# Designing a minibinder against a YbjN domain-containing protein

An arginine on a surface loop was the most distinctive residue of this site on a YbjN domain-containing protein: three acidic side chains of the starting binder converged on it. Two further arginines and several acidic residues completed a highly charged surface. All structures and binding effects described here were predicted by computer rather than measured in a laboratory.

Target sequence: MSNATPGPRAQAYLDYLAEEGYRPSFDNDGDVEFRAEGFYLCCFANEDDPHYLYVTAPHVWSLSGEPDTERERALELAARMQMQYKGLKVVVLSESVWISYQGFLPDEDGFKAVMPRVIDLLLTGVRDFHRGMREEGGSDEPSGVQA

Starting binder, 77 residues: SEEEEAEDKAKFKQMERLLRWMQEYPELFEEYIDDEDIEAFIEFVKNGPAEYLEKLKAHPAFEKALEIIEKKLKEKQ

Structure prediction before any mutation:
Amino acid sequence: MSNATPGPRAQAYLDYLAEEGYRPSFDNDGDVEFRAEGFYLCCFANEDDPHYLYVTAPHVWSLSGEPDTERERALELAARMQMQYKGLKVVVLSESVWISYQGFLPDEDGFKAVMPRVIDLLLTGVRDFHRGMREEGGSDEPSGVQA
Amino acid sequence: SEEEEAEDKAKFKQMERLLRWMQEYPELFEEYIDDEDIEAFIEFVKNGPAEYLEKLKAHPAFEKALEIIEKKLKEKQ
């Protein structure tokens, strides 16, 4: 992993999250991670594009070593969730599932106006994804969701 | 000072968020609350500003959240 120096966008996210009562920190990539309701969230700094907001819940479900049927269930659930929620992305990768919000901001500091709703949407997404996967069987021990 | 007031307000926001979490998802709260949240809650109850603590105690989830947190502390002893 690289040890990138955080820039001014990362600092703005850290200051905002601290002011709002989260416990944010810089990660090794120079982005900002924090916890909400027991889940890890990450604000990607996007130092070259301050009008772009990218907040993710990484590794919400492990697919590593799982059968293709587990991946197929995750893909089906992701499709249903993306139809149900506006602005939410559920990305099924080869080894894990990520849930993200990506959007554009009219102003460089415009993220403060939307961040509470973005965080709430991500938490709802993680909870709904876990419930959907558990109700239909499969792995009960997703990696990266718990501290 | 303004810096102290900002820090107290941030801590109060953290406490309100914990209580909303407990109220909405009590089983997830009990399962996933981490040590840092537990310590912050206890510190705020013991040493937080009186006006914020009065508001926090009025929240319908306060008593149950405190009960769960105290149980978690005993389990780690």

Each design was built on the baseline, meaning the best design up to that point, and compared with it.

## 1. Positions 38 and 54

The first design changed isoleucine 38 to leucine in the binder's third helix and glutamate 54 to lysine in its fourth. Neither original residue had a steady contact with the target. The pair was superior by the score and became the baseline. The new side chains made no steady target contacts either, so the interface did not explain the gain.

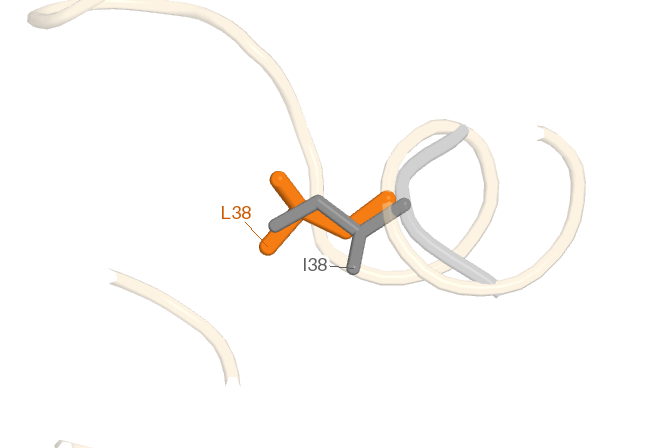
Isoleucine 38 to leucine, with the old side chain gray and the new one orange; target residues, blue in these close-ups, are too distant to appear. In every panel, a dashed line is a polar contact in that particular model; the text counts only contacts that most of the models share.

## 2. Positions 17 and 25

Arginine 17 to tyrosine was combined with tyrosine 25 to glutamine. From the first helix, Arg17 had hydrogen-bonded to the backbone of target Glu20 and Gly21 and rested against target Tyr22. Tyr25, in the following loop, had packed against and hydrogen-bonded to target Arg127. The result was a large predicted loss. No reliable binding arrangement emerged, perhaps because two anchors were disturbed together.

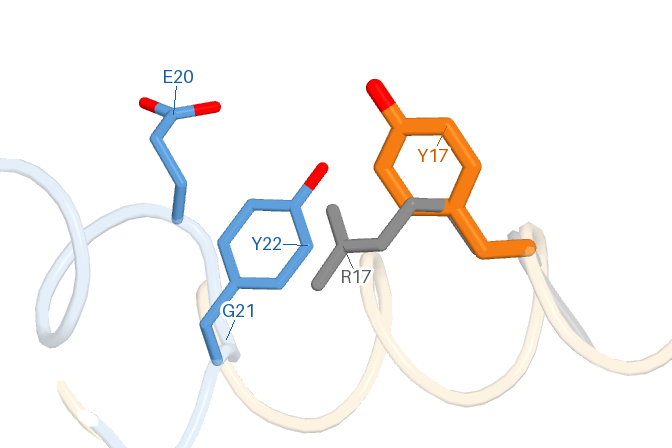
Arginine 17 to tyrosine, overlaid on the earlier pose beside target Glu20, Gly21 and Tyr22.

## 3. Positions 17 and 28

Here arginine 17 to tyrosine came with leucine 28 to tyrosine. Arg17 had gripped the target backbone, while Leu28, in the second helix, had lain against target Arg127. This design was far inferior by the score, and its placement on the target was uncertain. The change shared with design 2 cast suspicion on Tyr17, which lacks arginine's flexible reach and multiple hydrogen-bond donors, but it was never tested alone.

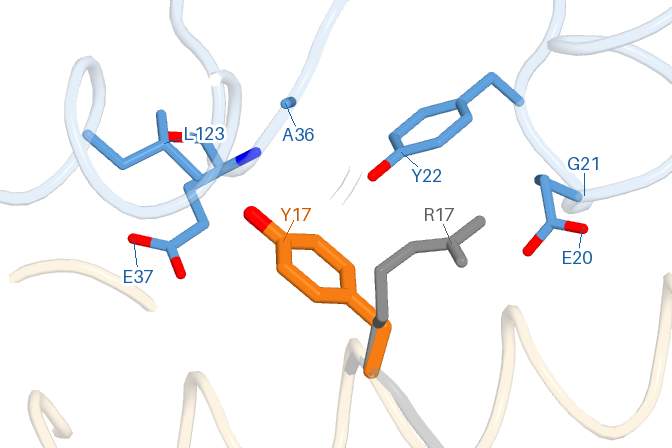
Arginine 17 to tyrosine, overlaid on the earlier pose near target Glu20, Gly21, Tyr22 and Glu37.

## 4. Positions 13 and 34

Lysine 13 to threonine and aspartate 34 to threonine each replaced a salt-bridging residue. Lys13, in the first helix, had paired with target Glu20, and Asp34, in a loop, with target Arg23. A predicted loss followed. Thr13 still touched Glu20, while Thr34 only grazed target Arg35 and Gly38. Short, neutral side chains could not preserve either charge pair, which probably accounted for the decline.

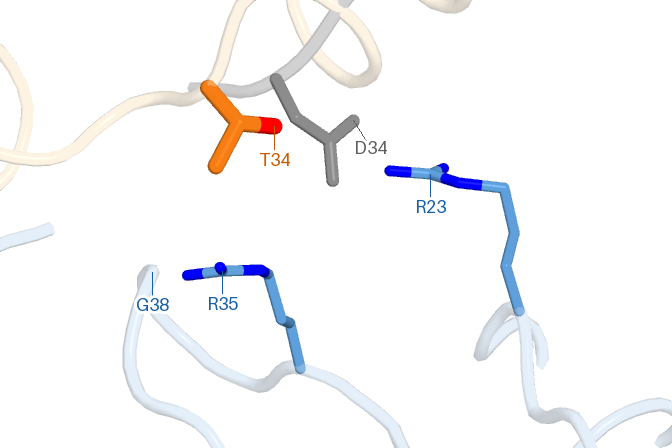
Aspartate 34 to threonine, with target Arg23, Arg35 and Gly38.

## 5. Position 36

The single change was glutamate 36 to arginine, in the third helix, where Glu36 had formed a salt bridge with target Arg23. By the score, the design was inferior. Arg36 placed a positive charge near target Arg23 and Arg35, apparently exchanging attraction for repulsion.

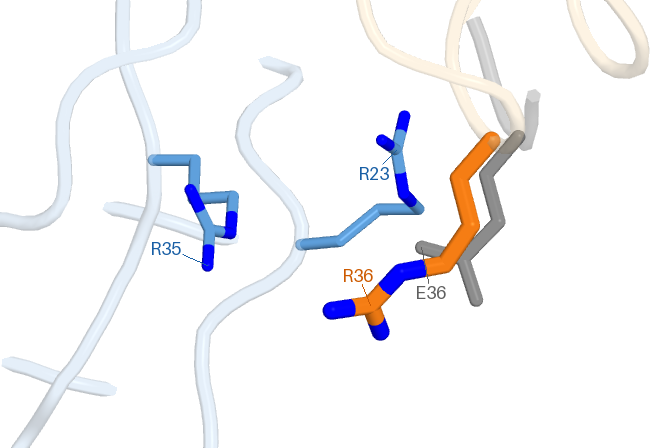
Glutamate 36 to arginine, with target Arg23 and Arg35.

## 6. Positions 13, 17 and 25

This design combined lysine 13 to asparagine, arginine 17 to asparagine and tyrosine 25 to aspartate. The old residues had engaged target Glu20, the Glu20–Tyr22 stretch and Arg127, respectively. Together the changes gave a predicted loss. Asn13 and Asn17 hydrogen-bonded to the backbone of target Glu19 and Glu20, but the salt bridge to Glu20 vanished and Asp25 scarcely reached Arg127. Backbone bonds seemingly could not compensate, though no one change could be blamed.

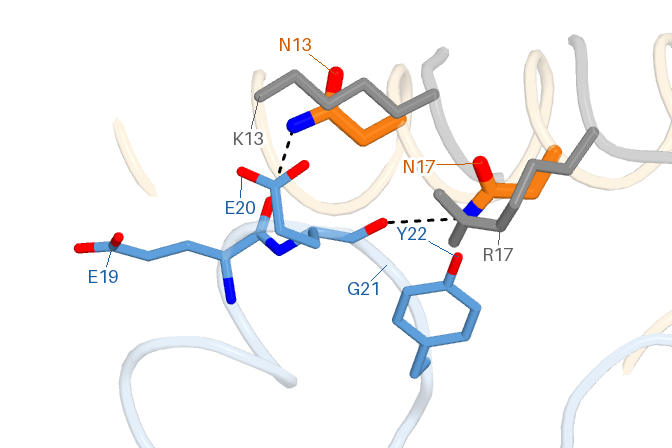
Arginine 17 to asparagine and lysine 13 to asparagine, along target Glu19 to Tyr22.

## 7. Position 28

Leucine 28 to glutamate altered a side chain that had leaned on target Arg127. It brought a predicted gain and was carried forward. Glu28 formed a salt bridge with Arg127, and binder Trp21 added a contact with target Gly38. The new charge pair probably outweighed two costs: Glu28 lay near the similarly charged target Glu37, and binder Tyr25 lost its hydrogen bond to Arg127.

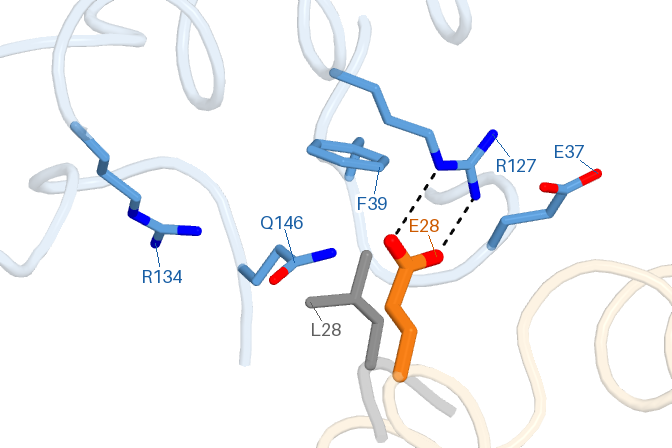
Leucine 28 to glutamate, with target Glu37, Phe39 and Arg127.

## 8. Position 10

In the first helix, alanine 10 to methionine enlarged a residue that had sat against target Glu19. The predicted loss was large. Met10 touched both Ala18 and Glu19 of the target, so the contacts offered no clear explanation. The longer side chain may have fitted poorly where the helices approached each other.

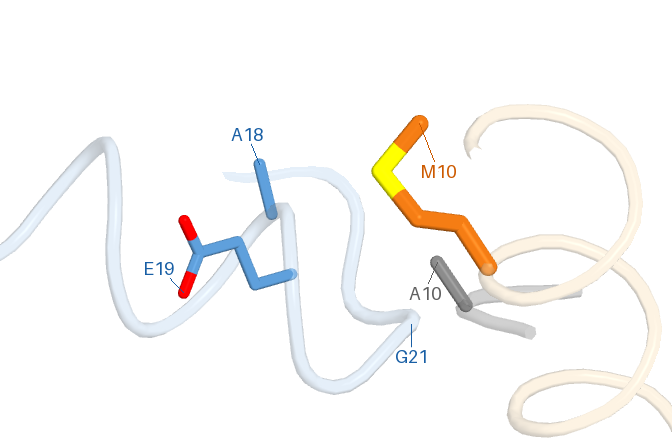
Alanine 10 to methionine, with target Ala18, Glu19 and Gly21.

## 9. Position 25

Next came tyrosine 25 to glutamate, replacing the ring that lay against target Arg127. The design proved far inferior by the score. Glu25 maintained contact but formed no salt bridge. A broad aromatic face can pack well against arginine, and an acid here evidently could not substitute for it.

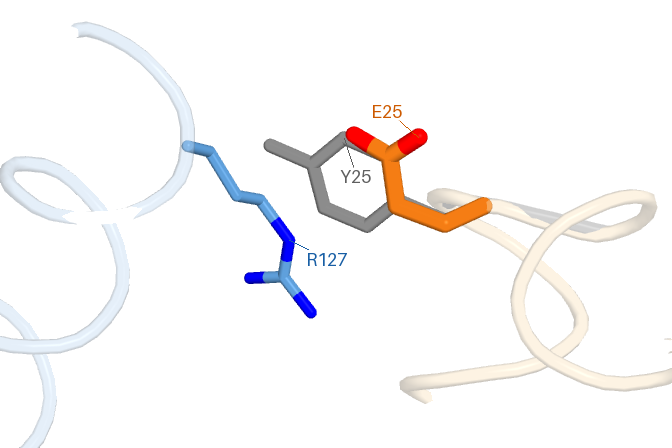
Tyrosine 25 to glutamate, beside target Arg127.

## 10. Positions 13, 28 and 34

The changes were lysine 13 to glutamine, glutamate 28 to tyrosine and aspartate 34 to serine. Lys13 had paired with target Glu20, Glu28 with Arg127, and Asp34 with both Arg23 and Arg35. A large predicted loss resulted. The binder shifted and all those salt bridges disappeared, with Tyr28 only brushing the target. New interactions, including a salt bridge from binder Glu31 to target Arg134, were apparently inadequate replacements.

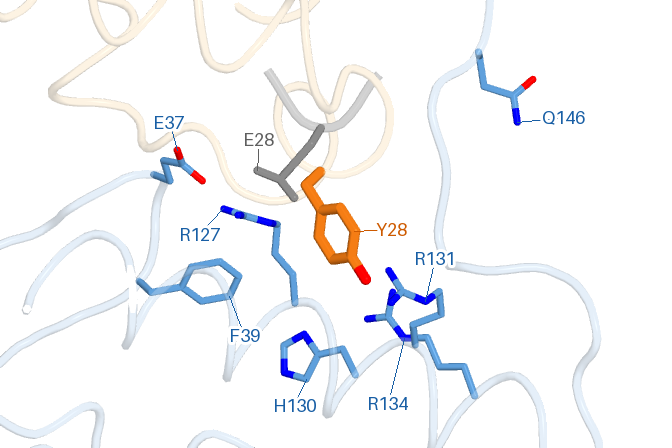
Glutamate 28 to tyrosine, with target Phe39, Arg127, His130 and Arg131.

## 11. Position 25

Tyrosine 25 to tryptophan exchanged the ring resting on target Arg127 for a larger one. The score was essentially unchanged, and the baseline kept Tyr25. Trp25 packed against the same arginine. Read alongside design 9, this suggested that an aromatic surface mattered more than the particular ring.

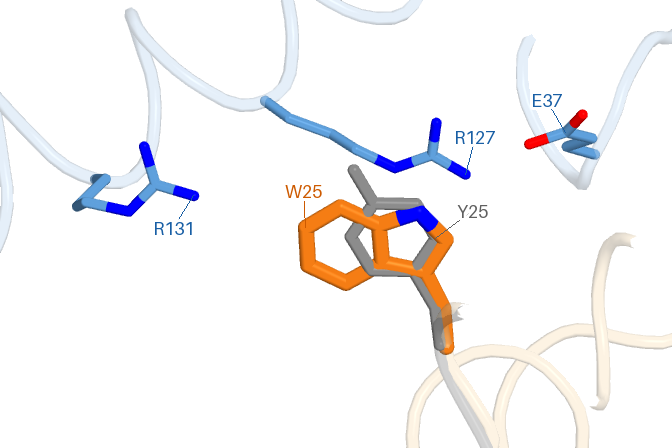
Tyrosine 25 to tryptophan, with target Glu37, Arg127 and Arg131.

## 12. Positions 17 and 21

Arginine 17 to leucine accompanied tryptophan 21 to asparagine, both in the first helix. Arg17 had contacted target Tyr22 and the Glu20 backbone, while Trp21 had covered target Glu37 and Gly38. The outcome was far inferior by the score, with no dependable placement of the binder. Leucine's side chain cannot hydrogen-bond and asparagine offers little packing surface, so either change could have contributed.

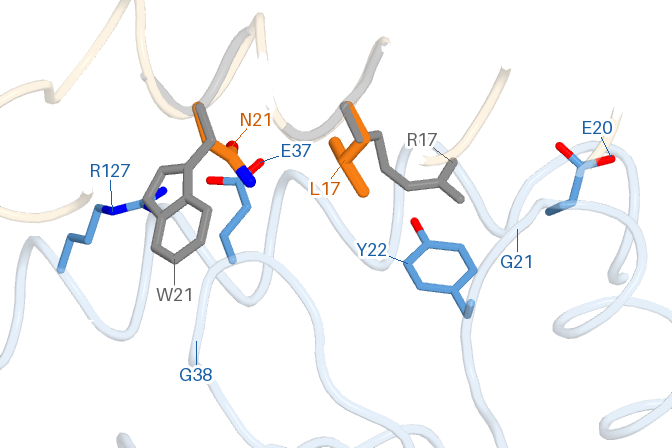
Arginine 17 to leucine and tryptophan 21 to asparagine, overlaid on the earlier pose near target Glu20, Tyr22, Glu37 and Gly38.

## 13. Positions 22, 24 and 32

Methionine 22 to alanine and glutamate 24 to arginine, in the first helix, joined tyrosine 32 to leucine in the second. Met22 and Glu24 had lacked steady target contacts, and Tyr32 had only skimmed target Arg35, Gln146 and Ala147. The combination was superior by the score and became the baseline. Arg24 formed a salt bridge with target Asp120, Leu32 settled against target Gly38 and Phe39, and binder Glu28 also reached Phe39. Ala22 remained out of contact. Both the charge pair and the hydrophobic packing plausibly helped, but their contributions were not separated.

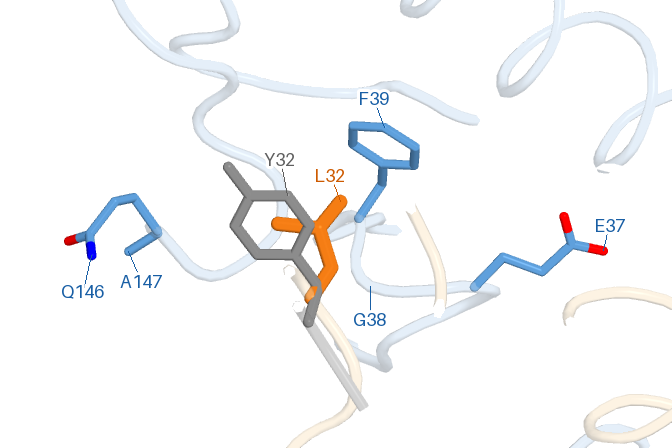
Tyrosine 32 to leucine, with target Glu37, Gly38 and Phe39.

## 14. Position 31

Glutamate 31 to aspartate shortened a second-helix residue that had no lasting target contact. There was neither a clear predicted gain nor a loss, and Glu31 stayed. Asp31 preserved the charge and likewise made no steady contact, consistent with a tolerant position.

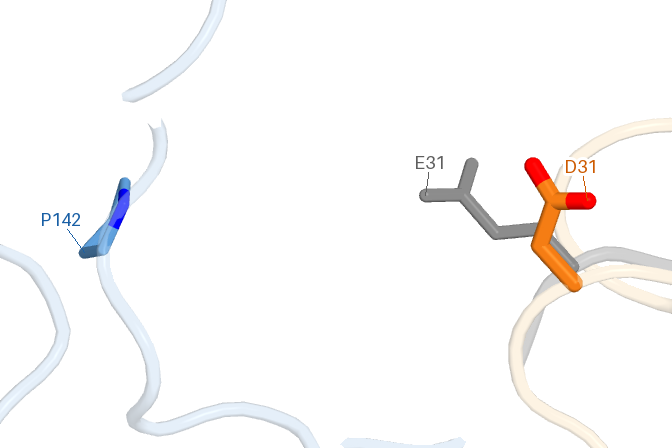
Glutamate 31 to aspartate, with target Pro142.

## 15. Position 34

Aspartate 34 to tryptophan replaced the loop residue that bridged target Arg23 and Arg35. It produced a predicted loss. Trp34 packed against Arg35 but lost both salt bridges. As with threonine and serine earlier, the missing negative charge was a likely cause, and here the change had been made alone.

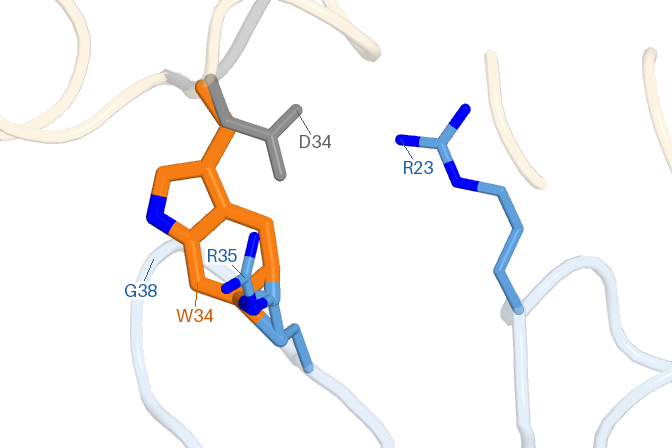
Aspartate 34 to tryptophan, with target Arg23, Arg35 and Gly38.

## 16. Position 20

Arginine 20 to glutamine altered a first-helix residue in marginal contact with target Glu37 and Asp120. The design was about level by the score and was not adopted. Gln20 made no steady contact, suggesting that the arginine had contributed little.

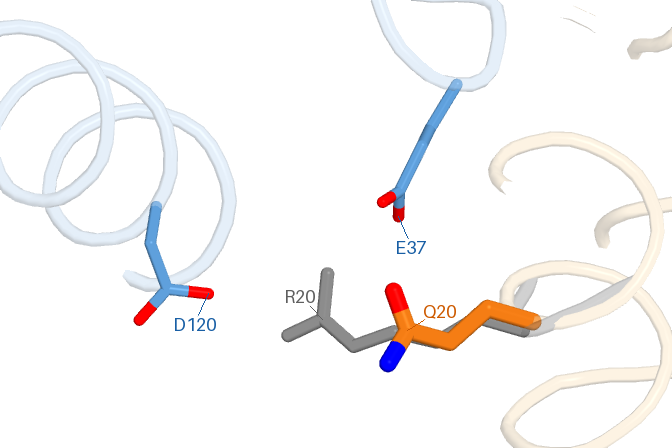
Arginine 20 to glutamine, with target Glu37 and Asp120.

## What the target favored

Design 13 was the best overall, far superior to the start by the score and with a confidently predicted interface. It carried Ala22, Arg24, Glu28, Leu32, Leu38 and Lys54.

Final binder: SEEEEAEDKAKFKQMERLLRWAQRYPEEFEELIDDEDLEAFIEFVKNGPAEYLKKLKAHPAFEKALEIIEKKLKEKQ

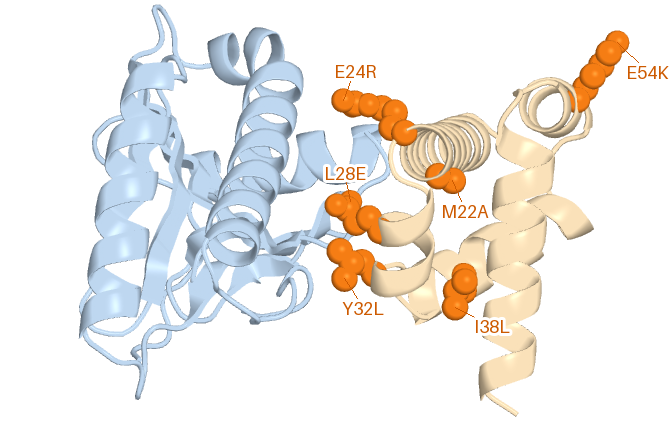
The final complex, with the target pale blue, the binder pale orange and side chains that differ from the start as orange spheres.

The predictions favored matching the target's charges locally. Acidic binder residues at 34, 36 and 37 surrounded target Arg23, with Asp34 also engaging Arg35, while Glu28 paired with target Arg127. Basic binder residues faced the target's acids: Lys13 met Glu20, and Arg24 met Asp120. Binder Arg17 held the target backbone at Glu20. Every design replacing Lys13 or Arg17 was inferior by the score, although each included other changes.

For packing, the predictions favored an aromatic ring at binder position 25 against target Arg127 and a small residue at 10 against target Glu19. The best design also placed Trp21 over target Glu37 and Gly38, and Leu32 against target Gly38 and Phe39, though neither position was tested alone. The changes to avoid, by these predictions, were a positive charge at binder position 36, loss of the acid at 34, an acid at 25 and a long side chain such as methionine at 10.